Tuning a nanobody against a periplasmic heavy metal sensor

The nanobody covered a largely helical surface on a periplasmic heavy metal sensor from Flavobacteriaceae. Two helical stretches presented a mixture of hydrophobic side chains and glutamates, and a loop at the end of the chain lay alongside them. All structures and binding effects described here were predicted by computer, and none was measured in a laboratory.

The target, possibly one domain of the full protein: MRIKGSTILLLGLLFAQVNFAQMADCTLGLGGKDTEVIIKVFHLNEEQKSQLDMWVAEYQLSSRLIQEEVDQLLESHPQKTPEDLEKLAVKYNTLKTKLFNISRAYDQELIALFDQRQYEVYLELCNEVNRKPMSKSANEH

The starting nanobody: QVQLVESGGGLVQPGRSLRLSCAASGYISRIVIAAWYRQAPGKQRELVASIIGGDSIEYADSVKGRFTISRDNGKNTVYLQMNSLKPEDTAVYYCNVYFSPYWGQGTQVTVSS

The two are predicted to dock like this:
Amino acid sequence: MRIKGSTILLLGLLFAQVNFAQMADCTLGLGGKDTEVIIKVFHLNEEQKSQLDMWVAEYQLSSRLIQEEVDQLLESHPQKTPEDLEKLAVKYNTLKTKLFNISRAYDQELIALFDQRQYEVYLELCNEVNRKPMSKSANEH
Amino acid sequence: QVQLVESGGGLVQPGRSLRLSCAASGYISRIVIAAWYRQAPGKQRELVASIIGGDSIEYADSVKGRFTISRDNGKNTVYLQMNSLKPEDTAVYYCNVYFSPYWGQGTQVTVSS
Repeated sequence: MRIKGSTILLLGLLFAQVNFAQMADCTLGLGGKDTEVIIKVFHLNEEQKSQLDMWVAEYQLSSRLIQEEVDQLLESHPQKTPEDLEKLAVKYNTLKTKLFNISRAYDQELIALFDQRQYEVYLELCNEVNRKPMSKSANEH
Repeated sequence: QVQLVESGGGLVQPGRSLRLSCAASGYISRIVIAAWYRQAPGKQRELVASIIGGDSIEYADSVKGRFTISRDNGKNTVYLQMNSLKPEDTAVYYCNVYFSPYWGQGTQVTVSS
């Protein structure tokens, strides 16, 4: 009965799941499905809510246009050769990095508006989900 | 909803410098994403430079090392410092905020002897 190979495979899978080089950023996903949750969880006041609404609109426009570029890239780029796929992957990763940077930039703006209690709630949530919190004062100086 | 007014263009000789400004107003409280595009006659509008958030700045290869994008949120203004200008830089320059569909009239830059 040969079970030793299955045990080795399971240990290898466990190592792969633990091999994160560093924690992911603790993003809020501003402009996604969770806007009302953000308002409730952080008890945003009316001025913060108004500012959030403006940034949600900006995020939705900027991310939609980049997503349209992704869709066009995937539809029109050659995909026949390994060289085609390598070039496509570079262009695709560039666009996905831009989407990530946009999302992170608006989350940073929101976190910068938090008062001390709101930021403490944010830190607790980041700890619960094992993610790296963004600094309240990380905005440009 | 956002209004953009570009300025600072002109006719200059090769090797000279210009500083473009872009005043943003209307539905905007703070510039988080800013970009400069340019369009030469008979060509498509191309991205020249962008800022996303505090630390993501990108330039087109053709302008790297010569152009610098910046912003001043105290004035809701975006800048493009253009050094070592070449005839190939001749275009109408447009600013943009948050990659919106709203465009100003642009400012003409002409580099010619």

Residues are numbered sequentially along each chain, not by an antibody scheme. At the outset, the nanobody's CDR1 reached target Gln51, Met54, Ile102, Ala105, Tyr106, Glu109 and Glu140. CDR2 lay against target Lys98, Asn101 and Ile102, and CDR3 against Glu58, Leu61 and Ser62. Each step mutated the working design, meaning the best nanobody so far, and was compared with it.

1. S29F in CDR1 was computed to be strongly unfavorable. Ser29 had hydrogen-bonded to target Gln51, which a phenyl ring cannot do. The variant could not be placed reliably on the target, so the cause remained uncertain, and serine stayed.

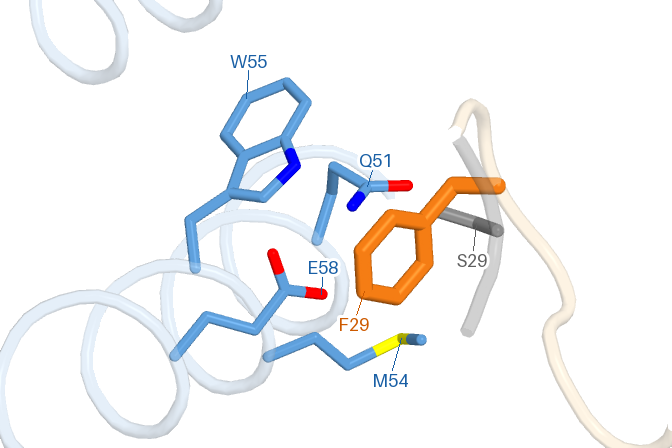
S29F laid onto the earlier design's pose near target Gln51, Met54, Trp55 and Glu58, with the old side chain gray, the new one orange and target residues blue. The close-ups each come from a single predicted structure, whose polar contacts are dashed; the description keeps to bonds found in a majority of the models.

2. With R30T/G54F/S56T, spanning CDR1 and CDR2, computed binding fell sharply. Arg30 had formed salt bridges with target Glu109 and Glu140, Gly54 had grazed Glu140, and Ser56 had hydrogen-bonded to Asn101. No dependable binding geometry emerged. Losing the positive charge was a plausible cost, but the mutations could not be judged separately, and all were dropped.

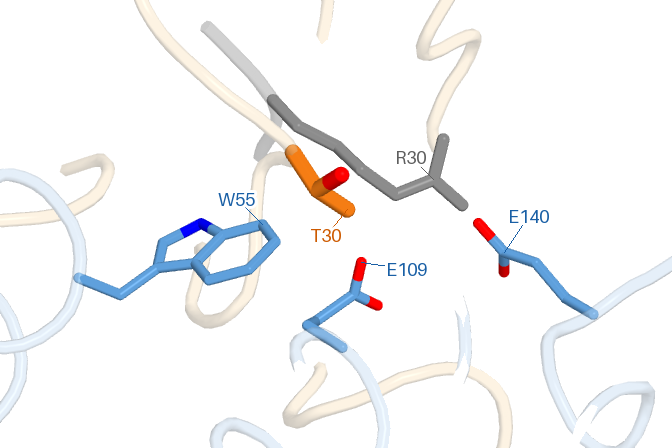
R30T laid onto the earlier design's pose, near target Trp55, Glu109 and Glu140.

3. Y98H in CDR3 came out far behind in the prediction and was discarded. Tyr98 had rested against target Glu58 and Leu61. The smaller, more polar histidine may have covered that patch less well, though the modelled complex was too uncertain to tell.

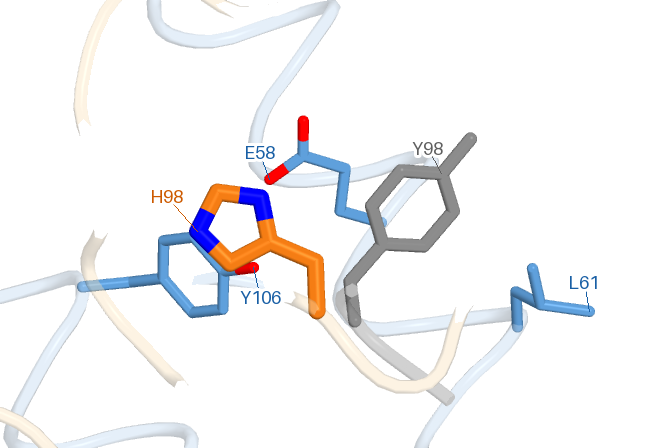
Y98H with target Glu58, Leu61 and Tyr106.

4. Y27H in CDR1 was predicted to be highly deleterious. Tyr27 had lain against target Met54, whose flexible, sulfur-containing side chain suits a broad aromatic partner. Histidine perhaps offered too little nonpolar surface, but its placement was unresolved. Tyrosine was retained.

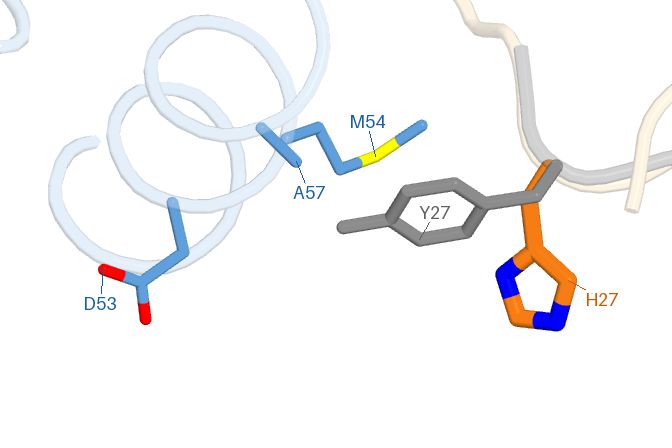
Y27H beside target Asp53, Met54 and Ala57.

5. I52V in CDR2 was predicted to be neutral. Ile52 had touched target Lys98, Asn101 and Ile102, whereas the shorter valine reached only Ile102, and binder Ser56 lost its hydrogen bond to target Asn101. This suggested that the hydrophobic contact mattered more than the lost ones. With nothing gained, isoleucine stayed.

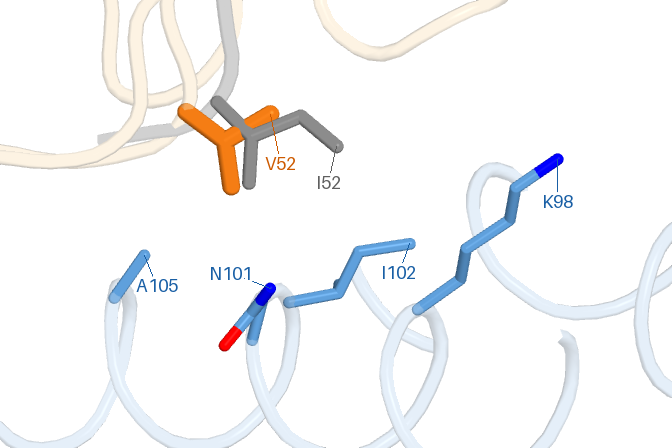
I52V among target Lys98, Asn101, Ile102 and Ala105.

6. G54R in CDR2 was expected to enhance affinity. Where glycine had only brushed target Glu140, arginine extended along Gln108 and Ala138, formed a salt bridge with Glu109 and hydrogen-bonded to the backbone of Ser137. Its length and charged tip apparently let it engage both the helix and the terminal loop. G54R entered the working design.

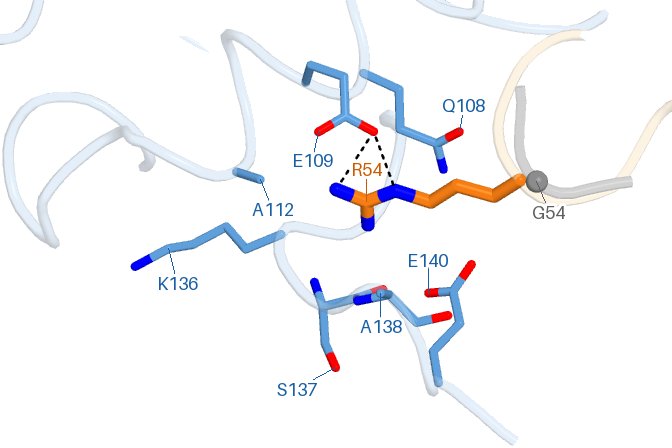
G54R with target Gln108, Glu109, Ala112, Ser137, Ala138 and Glu140.

7. Y98N in CDR3 sent computed binding far down. Asparagine kept the tyrosine's contact with target Glu58 but no longer reached Leu61, and binder Arg54 lost its salt bridge to target Glu109. New contacts from binder Ile52 and Ser56 to target Lys98 and Asn101 did not compensate. Reduced hydrophobic coverage by CDR3 may have been responsible, and the mutation was set aside.

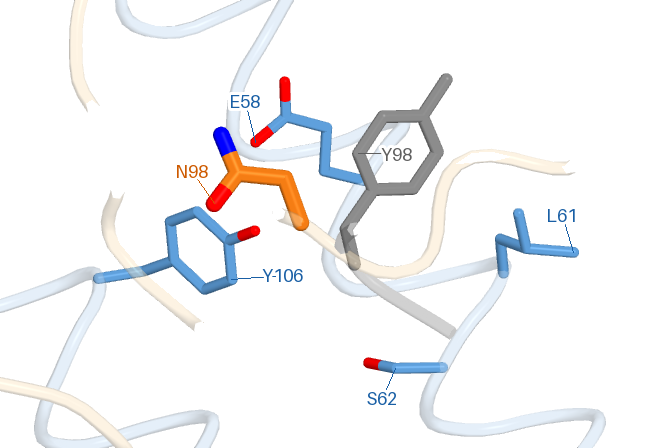
Y98N near target Glu58, Leu61, Ser62 and Tyr106.

8. S29F, now in the presence of Arg54, left computed binding essentially unchanged. Serine had hydrogen-bonded to target Gln51 and Trp55 and touched Met54, while phenylalanine lay against all of them, seemingly trading polar bonds for surface contact. It was not adopted. The contrast with step 1 showed that a mutation's predicted effect can depend on the rest of the binder.

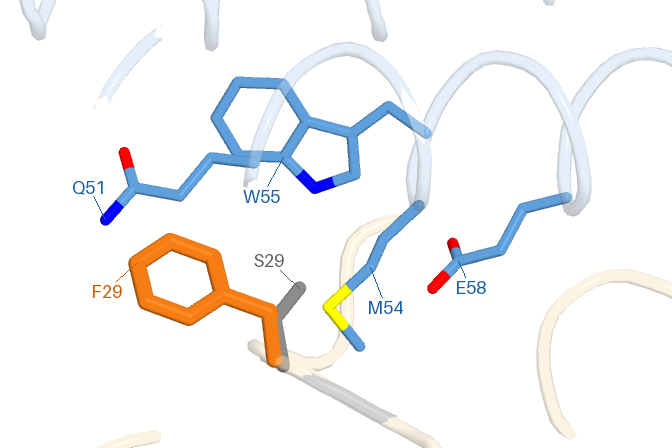
S29F with target Gln51, Met54, Trp55 and Glu58.

9. I52H in CDR2 was expected to reduce affinity greatly. Ile52 had nestled against target Asn101 and Ile102, and the histidine variant found no well-defined position. Since valine had been tolerated, the site probably preferred a branched aliphatic side chain to a polar ring. Ile52 remained.

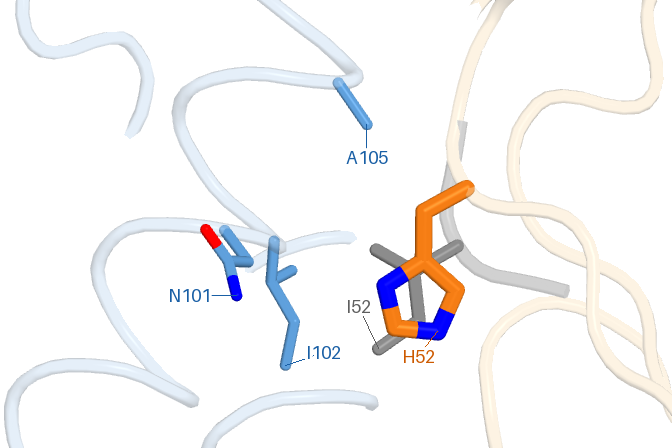
I52H facing target Asn101, Ile102 and Ala105.

10. I28T/V32I/Y98N, in CDR1 and CDR3, came out behind in the prediction. Position 28 stayed peripheral, skimming target Met54 but no longer Glu58. Ile32 added target Trp55 to valine's contacts with Ala105, Tyr106 and Glu109, while Asn98 only grazed Glu58 and Tyr106. Binder Phe99 gained target Leu65, but the Ser29 hydrogen bond to target Gln51 and the Arg54 salt bridge disappeared. No single mutation could be blamed, and the set was rejected.

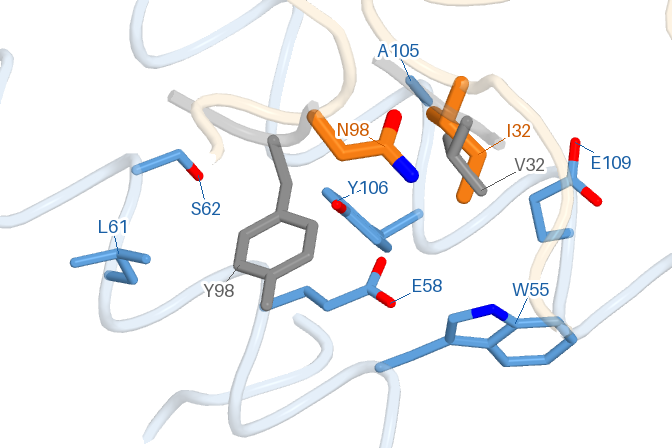
V32I and Y98N with target Trp55, Glu58, Leu61, Ala105, Tyr106 and Glu109.

11. S29N in CDR1 made no appreciable difference to predicted affinity. Asparagine kept the hydrogen bond to target Gln51 and exchanged serine's contacts with Trp55 and Met54 for a hydrogen bond to Glu58. One polar arrangement seemed as good as the other, so serine was kept.

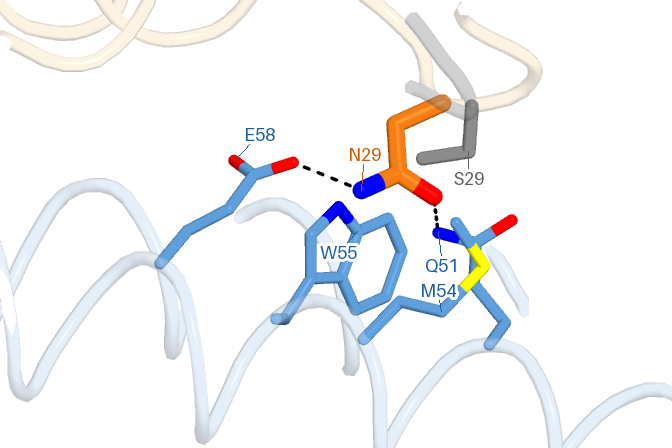
S29N near target Gln51, Met54, Trp55 and Glu58.

12. I33L in CDR1 was computed to be unfavorable. Leucine touched target Ile102 and Tyr106 just as isoleucine had, and binder Ile52 and Asn73 even gained contacts with target Lys98 and Glu140. The contacts did not explain the decline, although branching close to the backbone may have suited this position. Isoleucine stayed.

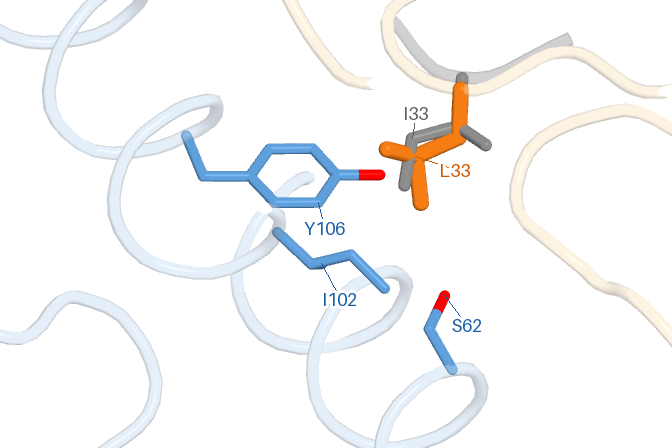
I33L with target Ser62, Ile102 and Tyr106.

13. V32I/Y98N/F99M, in CDR1 and CDR3, was predicted to be beneficial and became part of the working design. Ile32 again reached target Trp55, and Asn98 gave up Leu61 but now hydrogen-bonded to Glu58. Phe99 had touched target Ser62 and Ile102, whereas Met99 lay along Ser62, Leu65 and Ile66. The gain came despite losing the Arg54 salt bridge and the contact of binder Ile33 with target Tyr106. Flexible methionine may have supplied hydrophobic coverage while letting Asn98 settle. However, this variant also lacked the I28T of step 10, so no mutation could be credited alone.

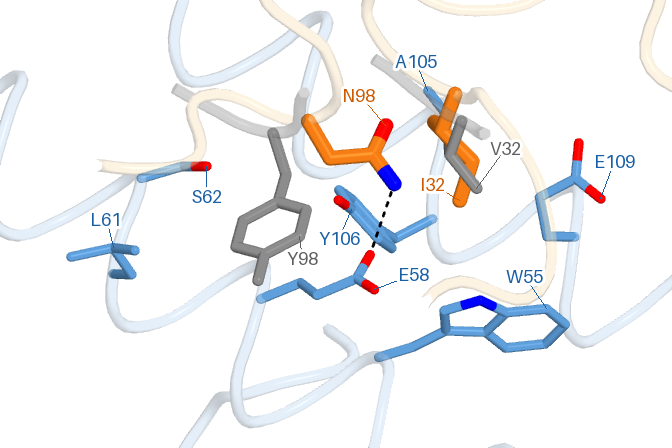
V32I and Y98N amid target Trp55, Glu58, Leu61, Ser62, Ala105, Tyr106 and Glu109.

14. With S100L in CDR3, computed binding went up. Serine had made no lasting target contact, and leucine only lightly touched Glu58 and Leu61. Elsewhere, binder Arg54 gained a hydrogen bond to the backbone of target Lys136. Such sparse contacts left the reason unclear, but leucine may have shielded the hydrophobic edge or steadied CDR3. It was carried forward.

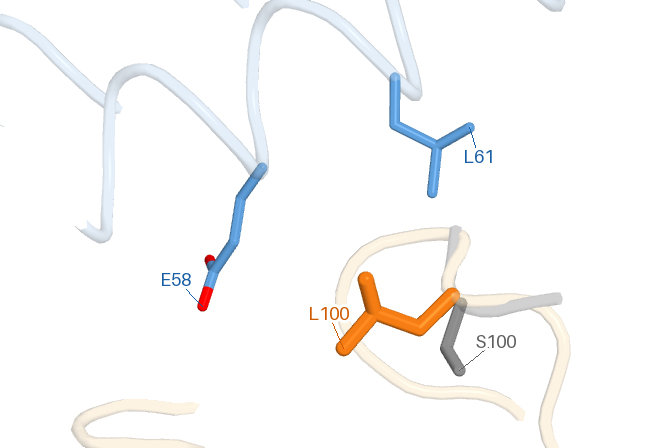
S100L near target Glu58 and Leu61.

15. R30Q in CDR1 was expected to reduce affinity. Glutamine still lay against target Glu109 but, being uncharged, lost arginine's salt bridges to Glu109 and Glu140. Binder Arg54 and Ile57 also let go of target His141, and binder Asn98 fitted less closely against target Glu58. This isolated change supported a need for positive charge here, and arginine was retained.

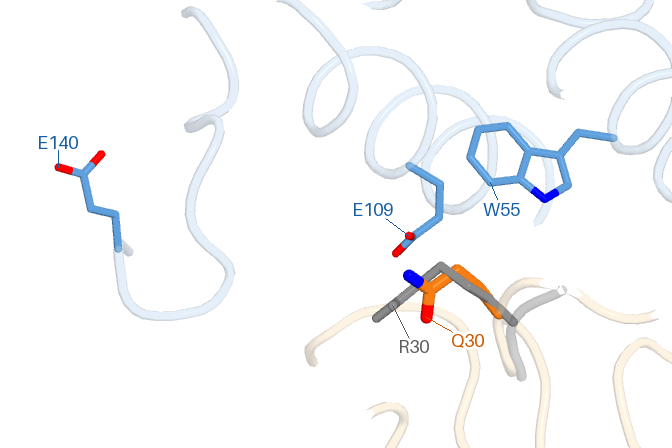
R30Q with target Trp55, Glu109 and Glu140.

16. I51R/D55G/P101E, in CDR2 and CDR3, was predicted to be deleterious. Arg51 turned a faint contact with target His141 into a hydrogen bond to its backbone. Gly55 lost aspartate's light contacts with target Arg104 and His141, and Glu101 lost proline's with Leu61. Binder Arg30 gained target Trp55, but Arg54 lost its hydrogen bonds to target Lys136 and His141, and Ile57 also left His141. The combination may have disturbed the hold on the terminal loop, and it was not kept.

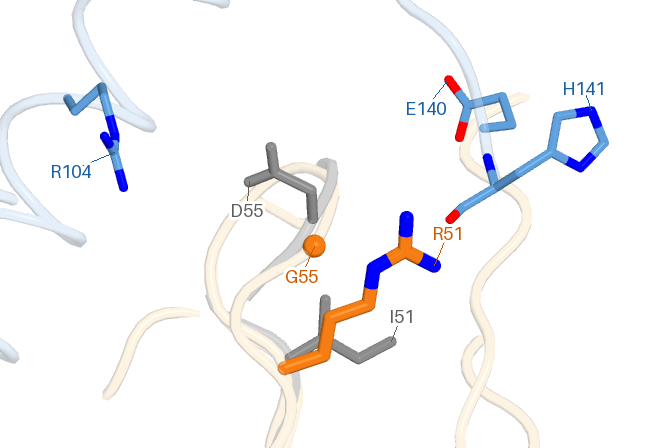
I51R and D55G near target Arg104, Glu140 and His141.

The best design was the one from step 14, carrying V32I/G54R/Y98N/F99M/S100L. It came out far ahead of the starting nanobody in the prediction, with a confidently modelled interface.

Its sequence: QVQLVESGGGLVQPGRSLRLSCAASGYISRIIIAAWYRQAPGKQRELVASIIGRDSIEYADSVKGRFTISRDNGKNTVYLQMNSLKPEDTAVYYCNVNMLPYWGQGTQVTVSS

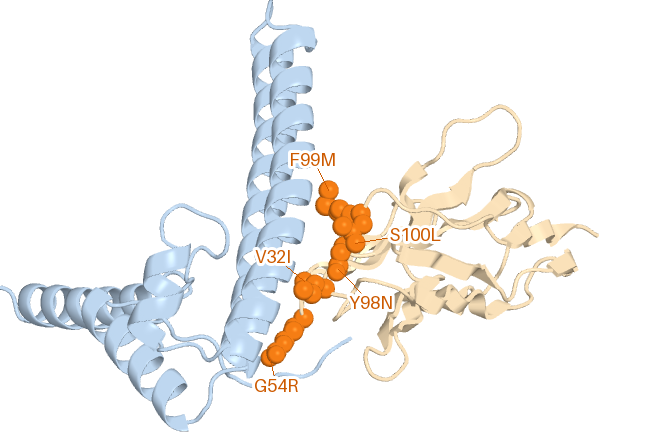
The final complex, with the target pale blue, the binder pale orange and side chains that differ from the start as orange spheres.

Overall, the predictions favored hydrophobic side chains against the helices: binder Tyr27 on target Met54, Ile32 among Trp55, Ala105 and Tyr106, and Ile33 and either isoleucine or valine at binder position 52 on target Ile102. They also favored arginines, with binder Arg30 pairing with target Glu109 and Glu140, and Arg54 reaching Gln108 and the terminal loop. In CDR3, the preferred arrangement placed Asn98 at target Glu58, Met99 along Leu65 and Ile66, and Leu100 at the edge. Asn98 was favored only together with Ile32 and Met99. Binder position 29 accepted serine, asparagine or phenylalanine once Arg54 was present.

The predictions argued against histidine at binder positions 27, 52 and 98, leucine at 33, removing the charge at 30, and shrinking Tyr98 on its own.